# Designing a minibinder against adenylate kinase

The target was adenylate kinase from an unclassified Candidatus Omnitrophota bacterium.

Target sequence: MNIILLGPPGAGKGTQSKQLAKSLNLPHISTGDILRENVKLDTELGRKAKDYMNKGGLVPDELVTKMLNSRLGLPDTKKGFILDGYPRNISQAKTLDSILSQRNIKIDTVIYLDSSDGVIIQRLSGRLVCRSCNMLFHKINMPPKKTMVCDACGGQLYQRDDDKEETIKNRLIVYKNEVSSLLDYYKNKGSLLKVSADGQANDVLKEIIELVKGLNDPSKV

Starting binder sequence: MSKATMIKFRTVKAKYEGKMRYWLVFQDDKDNAVAKNVKSEEELEEKLEEVRKEALKKAMKTLQGTDIYEELEKSLKNGEVFVEEQ

Structure prediction before any mutation:
Amino acid sequence: MNIILLGPPGAGKGTQSKQLAKSLNLPHISTGDILRENVKLDTELGRKAKDYMNKGGLVPDELVTKMLNSRLGLPDTKKGFILDGYPRNISQAKTLDSILSQRNIKIDTVIYLDSSDGVIIQRLSGRLVCRSCNMLFHKINMPPKKTMVCDACGGQLYQRDDDKEETIKNRLIVYKNEVSSLLDYYKNKGSLLKVSADGQANDVLKEIIELVKGLNDPSKV
Amino acid sequence: MSKATMIKFRTVKAKYEGKMRYWLVFQDDKDNAVAKNVKSEEELEEKLEEVRKEALKKAMKTLQGTDIYEELEKSLKNGEVFVEEQ
């Protein structure tokens, strides 16, 4: 079962993808983790990435794509995988399809976590982070026991600058413009499923698992 | 703990309120992102070429004053930071 999770900022994509991977006993795959592994193991691709970094340049998307191709060839992906943070655009989606086609596999389901703007703004604008241990809280949804004090370490909580409402609106504009054609691409292939992510995280996870397993097959395309 | 950190970089062109807008976007592995508006497509192309030549330096300059910047400073002390063009 080969799955992609997509979602705007504040939709809970990172949490849902990791929990889904655990529940299905599938590897969670992200390009950041792949890069870290290749560098740690000193692979040829990891050494090439270090060459770009040492010259002060960008690591080209093609190099990370080659790392992804190598990762998808490992035995732990034989039953499937959860792909998080890739693809981000149509060009990457077509490249991924080419990689998978060469392996005689395809993406079975693309799950879009559909959150309303109001819910995203409320989730992000109320988010609090401990300056000392980075533990996450929310002013309303998961408040600290003492105002602005971390429950775990007693450190001071603060709101991130990128969680302010005007900044959140810019992030949403950028995301929606980037994702719309990607969603159309997967819709046209008949693999896109939209799931409301406005509810409780555990309820959203349960719905995703049911859709993937087909136990309550809501048939979407 | 000491590990490689990746920042994703891209440019975005989008219509907002009837006008074309342009952004440099830096995004970390935790779905945190900074979208810095630039005034024109020409400025976007200039900034893109600057990032291609000096990716980490330009990322740190653009991210100054943000939480992503603070995380990158910690990462530089204990490991390596990579900037990927998307």
């Amino acid at each position: 079962m080969n799955i992609i999770l997509l979602g705007p900022p504040g939709a809970g994509k990172g949490t849902q993808s990791k929990q889904l991977a655990k529940s299905l006993n599938l590897p969670h795959i992200s390009t950041g983790d792949i890069l870290r592994e290749n560098v740690k193991l000193d692979t040829e691709l990891g050494r090439k990435a270090k060459d770009y970094m040492n010259k002060g340049g960008l690591v080209p998307d093609e190099l990370v794509t080659k790392m992804l191709n190598s990762r998808l060839g490992l035995p732990d992906t034989k039953k499937g995988f959860i792909l998080d943070g890739y693809p981000r655009n149509i060009s990457q989606a077509k490249t991924l399809d080419s990689i998978l086609s060469q392996r005689n596999i395809k993406i079975d389901t693309v799950i879009y976590l559909d959150s309303s703007d109001g819910v995203i703004i409320q989730r992000l604008s109320g988010r609090l982070v401990c300056r000392s241990c980075n533990m996450l809280f929310h002013k309303i949804n998961m408040p600290p026991k003492k105002t602005m004090v971390c429950d775990a370490c007693g450190g001071q909580l603060y709101q991130r600058d990128d969680d302010k409402e005007e900044t959140i609106k810019n992030r949403l504009i950028v995301y929606k413009n980037e994702v719309s054609s990607l969603l159309d691409y997967y819709k046209n292939k008949g693999s896109l499923l939209k799931v409301s992510a406005d509810g409780q995280a555990n309820d959203v996870l349960k719905e995703i698992i049911e859709l993937v397993k087909g136990l309550n097959d809501p048939s979407k395309v | 703990m000491s590990k490689a950190t990746m920042i994703k970089f891209r440019t975005v062109k989008a219509k907002y309120e009837g006008k074309m807008r342009y952004w440099l976007v830096f995004q970390d592995d935790k779905d945190n992102a900074v979208a810095k508006n630039v005034k024109s497509e020409e400025e976007l192309e200039e900034k893109l070429e600057e990032v291609r030549k000096e990716a980490l330096k330009k990322a740190m300059k653009t991210l100054q004053g943000t939480d992503i910047y603070e995380e990158l400073e910690k990462s530089l002390k204990n490991g390596e930071v990579f900037v990927e063009e998307q």

All structures here were computed models of target and binder, and all binding outcomes were predictions drawn from them, not measurements.

## Contacts with the target's R36 helix and the R160 and L58 loops

Step 1 made A4V+D67E in the starting design. A4, on the binder's first strand, lay against target R36 and V39. D67, on its third helix, touched target Y158, formed a salt bridge with R160 and hydrogen-bonded to the backbone of D161, close to the like charge of D162.

Modeled in complex with the target, the variant was seemingly a stronger binder, and both mutations were carried forward. V4 touched the same partners as the alanine. E67 kept the salt bridge, gave up target Y158 and D161, and gained a backbone hydrogen bond with D162. Elsewhere, binder G65 bonded backbone to backbone with target D161, while binder D31 and E70 formed salt bridges with target K13 and R160, respectively. Fuller packing by valine or the longer reach of glutamate may have helped, but their effects could not be separated.

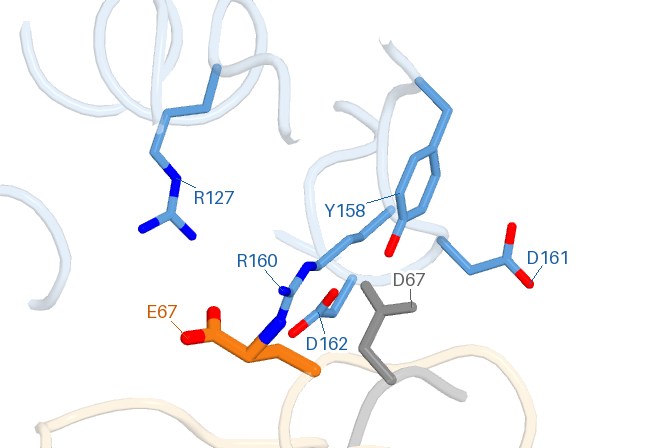
D67E near target R127, Y158, R160, D161 and D162, with the old side chain gray, the new one orange and the target's residues blue. These views use one predicted model apiece and draw its polar contacts as dashes; only those that persist from model to model count as bonds in the text.

Step 2 made E85L on the binder's fourth strand. E85 rested against target L58, and its backbone hydrogen-bonded to those of V59 and D61. This mutation was predicted to weaken binding greatly, and the model could no longer place the binder reliably. Leucine can make the same backbone bonds and looks a natural neighbor for L58, so the contacts did not explain the loss.

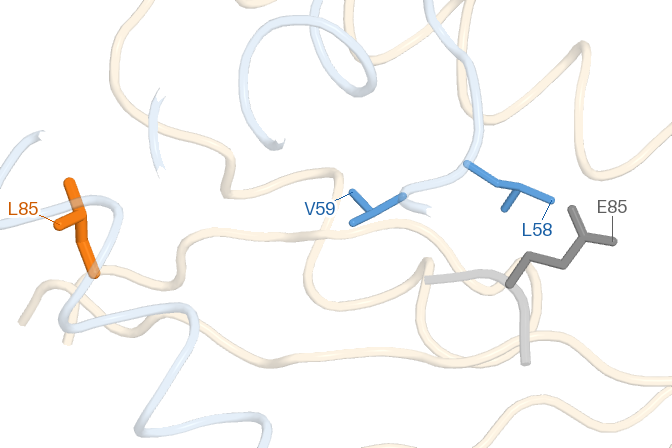
E85L, laid onto the earlier design's pose, beside target L58 and V59.

Step 3 combined D31Q+R52H. D31, on the binder's third strand, had a salt bridge with target K13 and a backbone hydrogen bond with R171. R52, on its first helix, touched target L58. For binding, the prediction was strongly unfavorable, and no dependable pose emerged. Neutral glutamine cannot keep a salt bridge, and histidine has less reach than arginine, so either change could have been responsible.

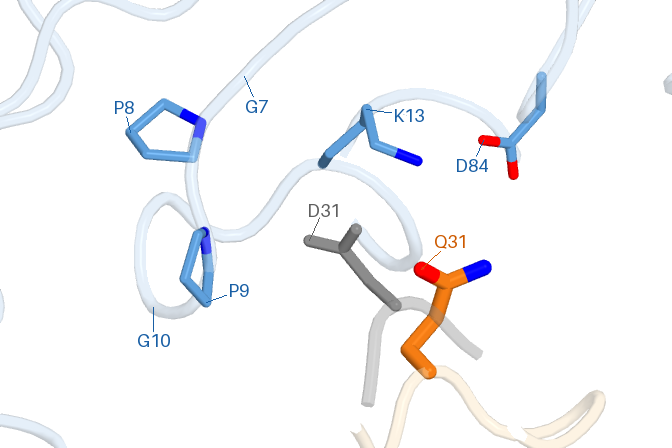
D31Q with target G7, P8, P9, G10, K13 and D84.

## The binder's first strand and its loops

Step 4 made M6I on the first strand, where methionine packed against target T31 and L35. The modeling suggested that M6I, versus the best design so far, loosened binding sharply, leaving the binder's placement uncertain. Isoleucine is also hydrophobic, but it is shorter and branches next to the backbone. The site probably needed methionine's length and flexibility.

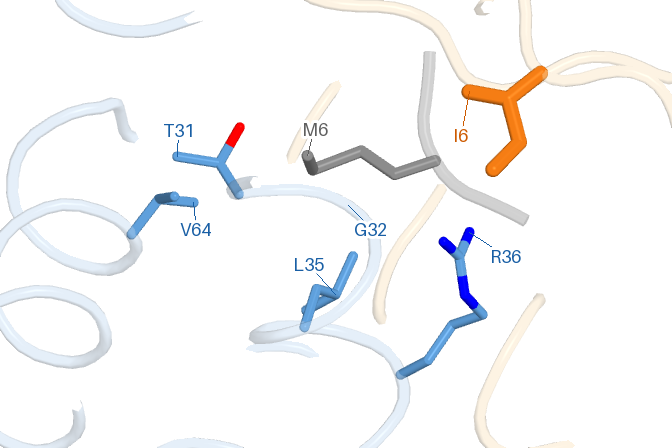
M6I, laid onto the earlier design's pose, among target T31, G32, L35, R36 and V64.

Step 5 made A14V farther along that strand, where the alanine's methyl group met target N177. Modeled with the target, this variant appeared to be a far weaker binder and had no well-defined pose. Valine generally suits a strand, so a lack of room against the target's helix was a plausible cause.

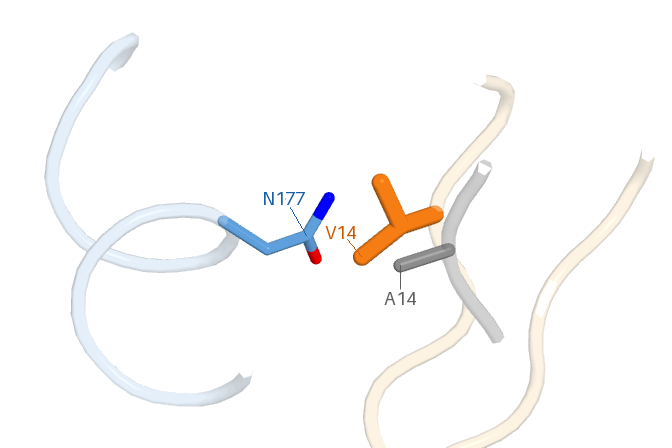
A14V, laid onto the earlier design's pose, next to target N177.

Step 6 paired K13E+Y16F, both on the first strand. The binder's K13 only grazed target N177, while its Y16 lay against target I173. The pair was predicted to weaken binding severely, and the resulting contacts were too uncertain to read. Phenylalanine keeps the ring but lacks the hydroxyl, and a charge reversal can matter even at the edge of an interface. Neither could be singled out.

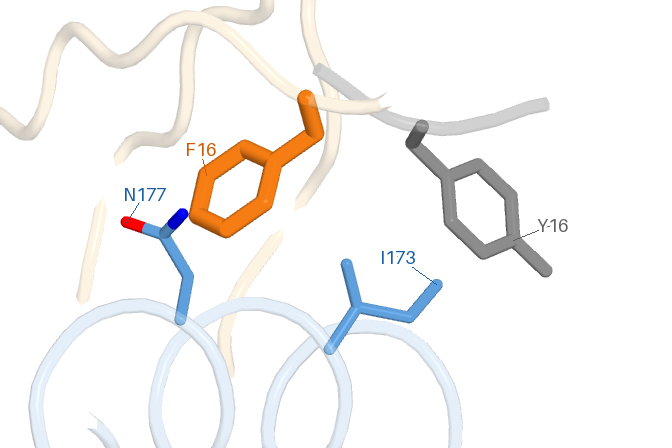
Y16F, laid onto the earlier design's pose, with target I173 and N177.

Step 7 changed two binder loops with D29P+G65S. D29 touched target G32 and formed a salt bridge with R36, near the like charge of D33. Binder G65 shared a backbone hydrogen bond with target D161. The computed effect on binding was highly unfavorable, with no convincing arrangement of the two chains. Proline removes the charge and stiffens the backbone, while serine disfavors some conformations open to glycine. Either might have distorted a contacting loop.

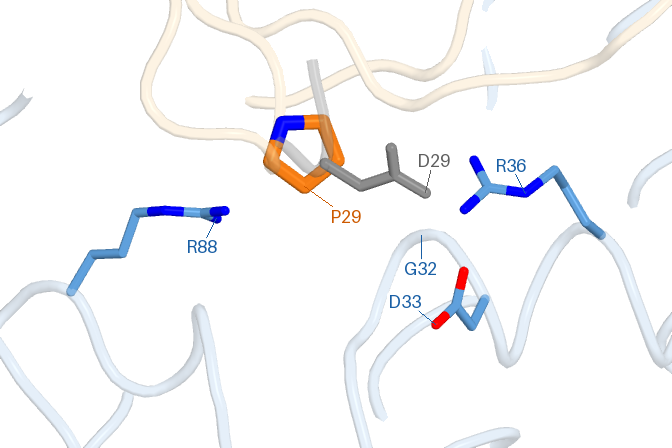
D29P with target G32, D33, R36 and R88.

Step 8 made K8E+Q86A. K8, on the first strand, hydrogen-bonded to target T31, and Q86, at the binder's C terminus, to target R88. The modeling suggested much looser binding than for the best design so far and gave no trustworthy pose. Alanine cannot make glutamine's side-chain hydrogen bond, and glutamate reversed the charge at position 8, so the loss could have come from either site.

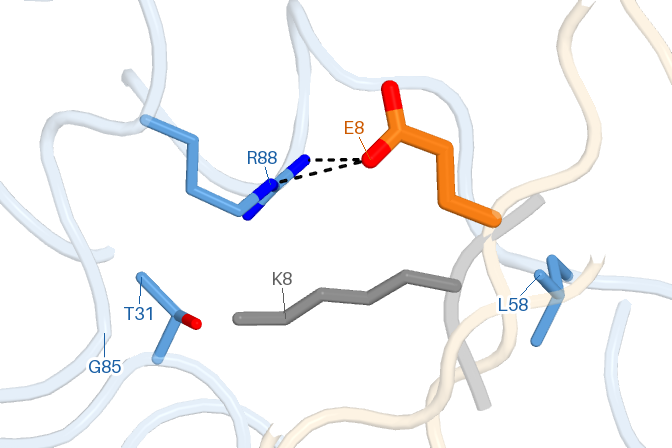
K8E with target T31, L58, G85 and R88.

Step 9 made V4R, replacing the first-strand valine that lay against target R36 and V39. In the model, the variant was seemingly a much weaker binder, and its position on the target was unresolved. A long, positive side chain beside target R36 probably brought repulsion or crowding that the small, nonpolar alanine and valine had avoided.

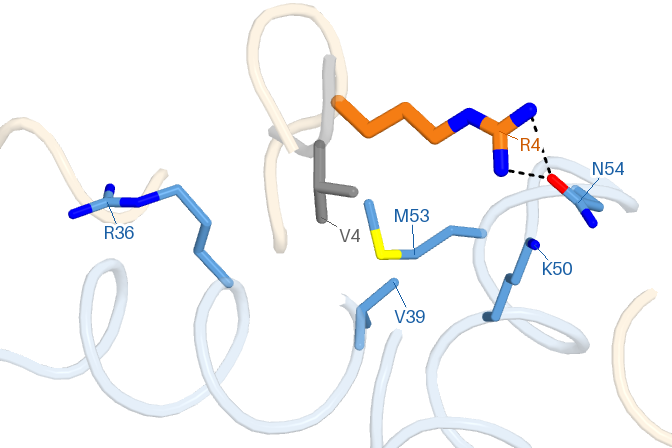
V4R with target R36, V39, K50, M53 and N54.

Step 10 made A14D, again at the binder alanine facing target N177. The mutation was predicted to weaken binding drastically, and the binder could not be placed with confidence. A hydrophobic and a charged replacement had now fared alike. Both were larger than alanine, which suggested that size was the shared problem.

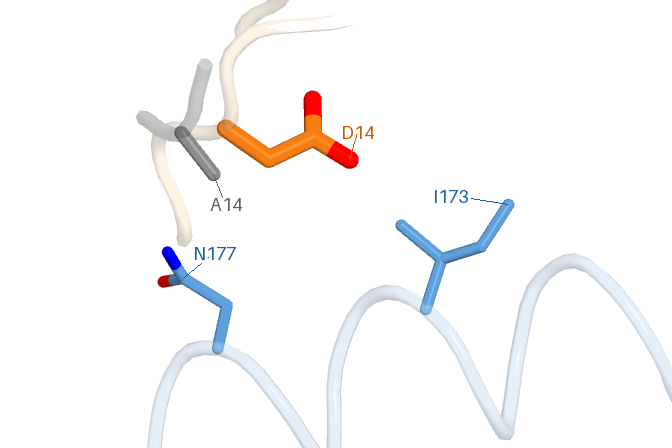
A14D, laid onto the earlier design's pose, near target I173 and N177.

## Around target D61 and the helix bearing V174

Step 11 made E84S on the binder's fourth strand. E84 packed against target V59, D61 and V64, which put its negative charge close to that of D61.

For binding, the prediction was strongly favorable, and E84S joined A4V+D67E in the best design so far. S84 hydrogen-bonded to the backbone of target V59. Binder V4 gained contact with target L35, and binder M6 with target V59 and V64. Binder M6 and K8 both lost their contacts with target T31, and binder D29 was no longer close to target D33. The small, neutral serine probably relieved repulsion and let the neighboring hydrophobic surfaces settle together.

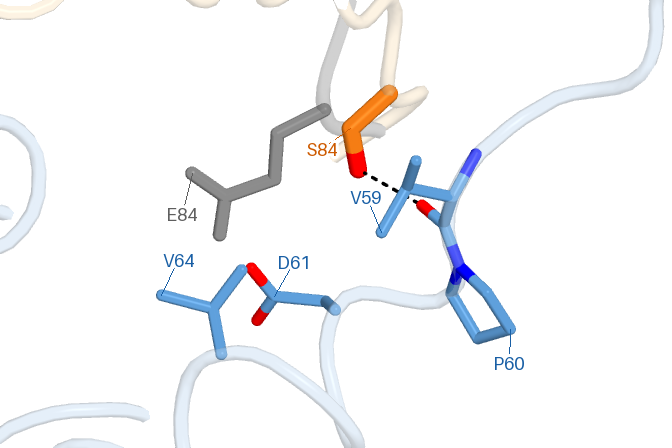
E84S with target V59, P60, D61 and V64.

Step 12 made R10K on the first strand, where arginine packed against target E178 and formed a salt bridge with it. The modeling suggested that R10K, versus the new best design so far, loosened binding greatly, with no reliable pose. Lysine kept the charge, so the site seemed also to need arginine's reach or its broad, hydrogen-bonding guanidinium group.

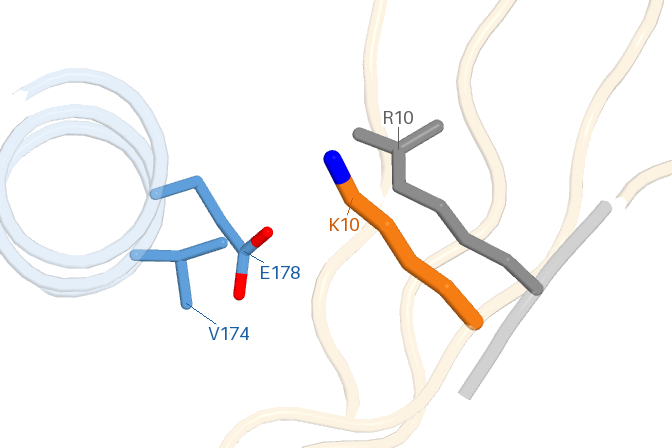
R10K beside target V174 and E178.

Step 13 combined Q27D+S84Y. Q27, on the binder's second strand, lay against target R88, and binder S84 held its hydrogen bond to the backbone of target V59. Modeled with the target, the variant appeared to be a far weaker binder, of uncertain orientation. A bulky tyrosine may not have fitted where serine did. Aspartate might look suited to R88, but it was not tested alone and could also have contributed.

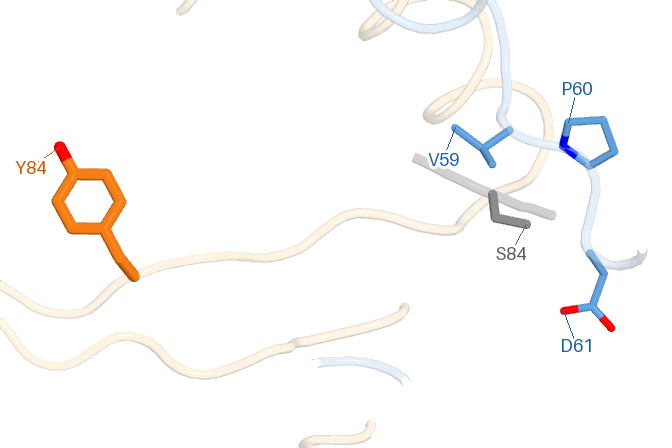
S84Y, laid onto the earlier design's pose, with target V59, P60 and D61.

Step 14 made A35I on the third strand, where alanine sat against target N170 and V174. This mutation was predicted to weaken binding by a wide margin. The pose shifted, and I35 touched target R171 and V174. Binder N32 and A33 gained hydrogen bonds with target R160 and D162, respectively, but binder W23 lost its bond to target N170, and M6 lost its packing with target V59 and V64. The larger side chain probably pushed the binder out of its seat, at a cost the new contacts did not repay.

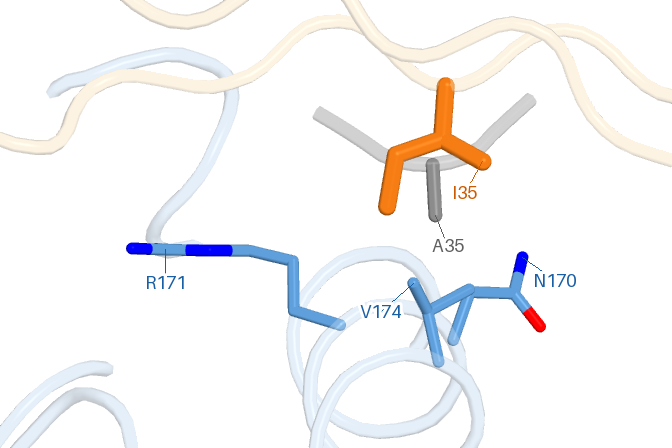
A35I with target N170, R171 and V174.

## Contacts with target R88 and M53

Step 15 made K8T on the first strand. By now the lysine only brushed target T31 and D61. The computed effect on binding was favorable, and K8T was carried forward. T8 hydrogen-bonded to target R88, which also gained a bond to the backbone of binder D28, while binder M6 lost contact with target V59. Threonine suits a strand, and replacing a long, positive side chain with a short, neutral one may have made R88 easier to accommodate.

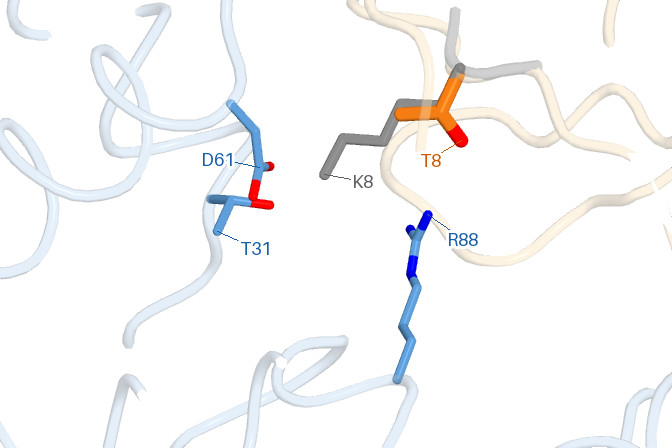
K8T with target T31, D61 and R88.

Step 16 made E80Q on the fourth strand, where glutamate rested against target M53. The modeled complex suggested that E80Q, versus the best design so far, loosened binding greatly. Q80 still touched M53, although binder D31 lost its backbone hydrogen bond with target R171. The local contacts did not explain so large an effect.

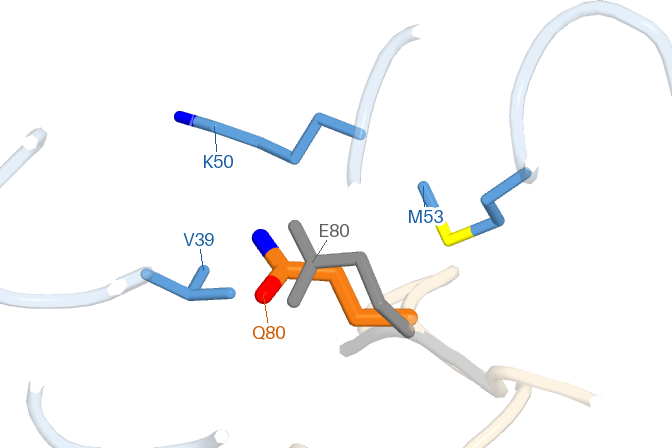
E80Q with target V39, K50 and M53.

## The interface as a whole

The best design overall came from step 15. It carried A4V+K8T+D67E+E84S, had a confidently modeled interface, and was predicted to bind far better than the start.

Final binder sequence: MSKVTMITFRTVKAKYEGKMRYWLVFQDDKDNAVAKNVKSEEELEEKLEEVRKEALKKAMKTLQGTEIYEELEKSLKNGEVFVSEQ

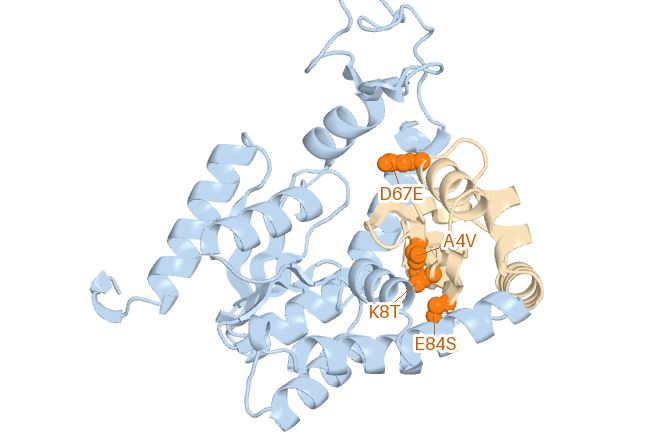
The whole final complex, with the target pale blue, the binder pale orange and the side chains that differ from the start as orange spheres.

The predictions favored a binder that covered two hydrophobic patches. At one, binder V4, M6 and F82 gathered around target L35, V39, M53, V59 and V64, offering a small nonpolar group, a flexible chain and an aromatic ring. Beside them, binder F9 and V83 touched target L58, and V83 and a small, neutral S84 bonded to the backbone of target V59. At the other patch, binder V12, Y16, W23 and V25 covered target I173 and V174, with alanine preferred at binder positions 14 and 35.

Among polar contacts, the models favored arginine at binder position 10 for target E178, and threonine at 8 for target R88. Acidic binder residues met the target's basic ones: D29 paired with R36, D31 with K13 and R88, E67 with R127, and E70 with R160. Glutamate was also preferred at binder positions 80 and 85, for unclear reasons.

The predictions argued against like charges at binder positions 4 and 84, facing target R36 and D61, and against extra bulk at positions 14 and 35. They also disfavored the seemingly conservative M6I, R10K and E80Q, so chemical similarity alone did not make a mutation safe.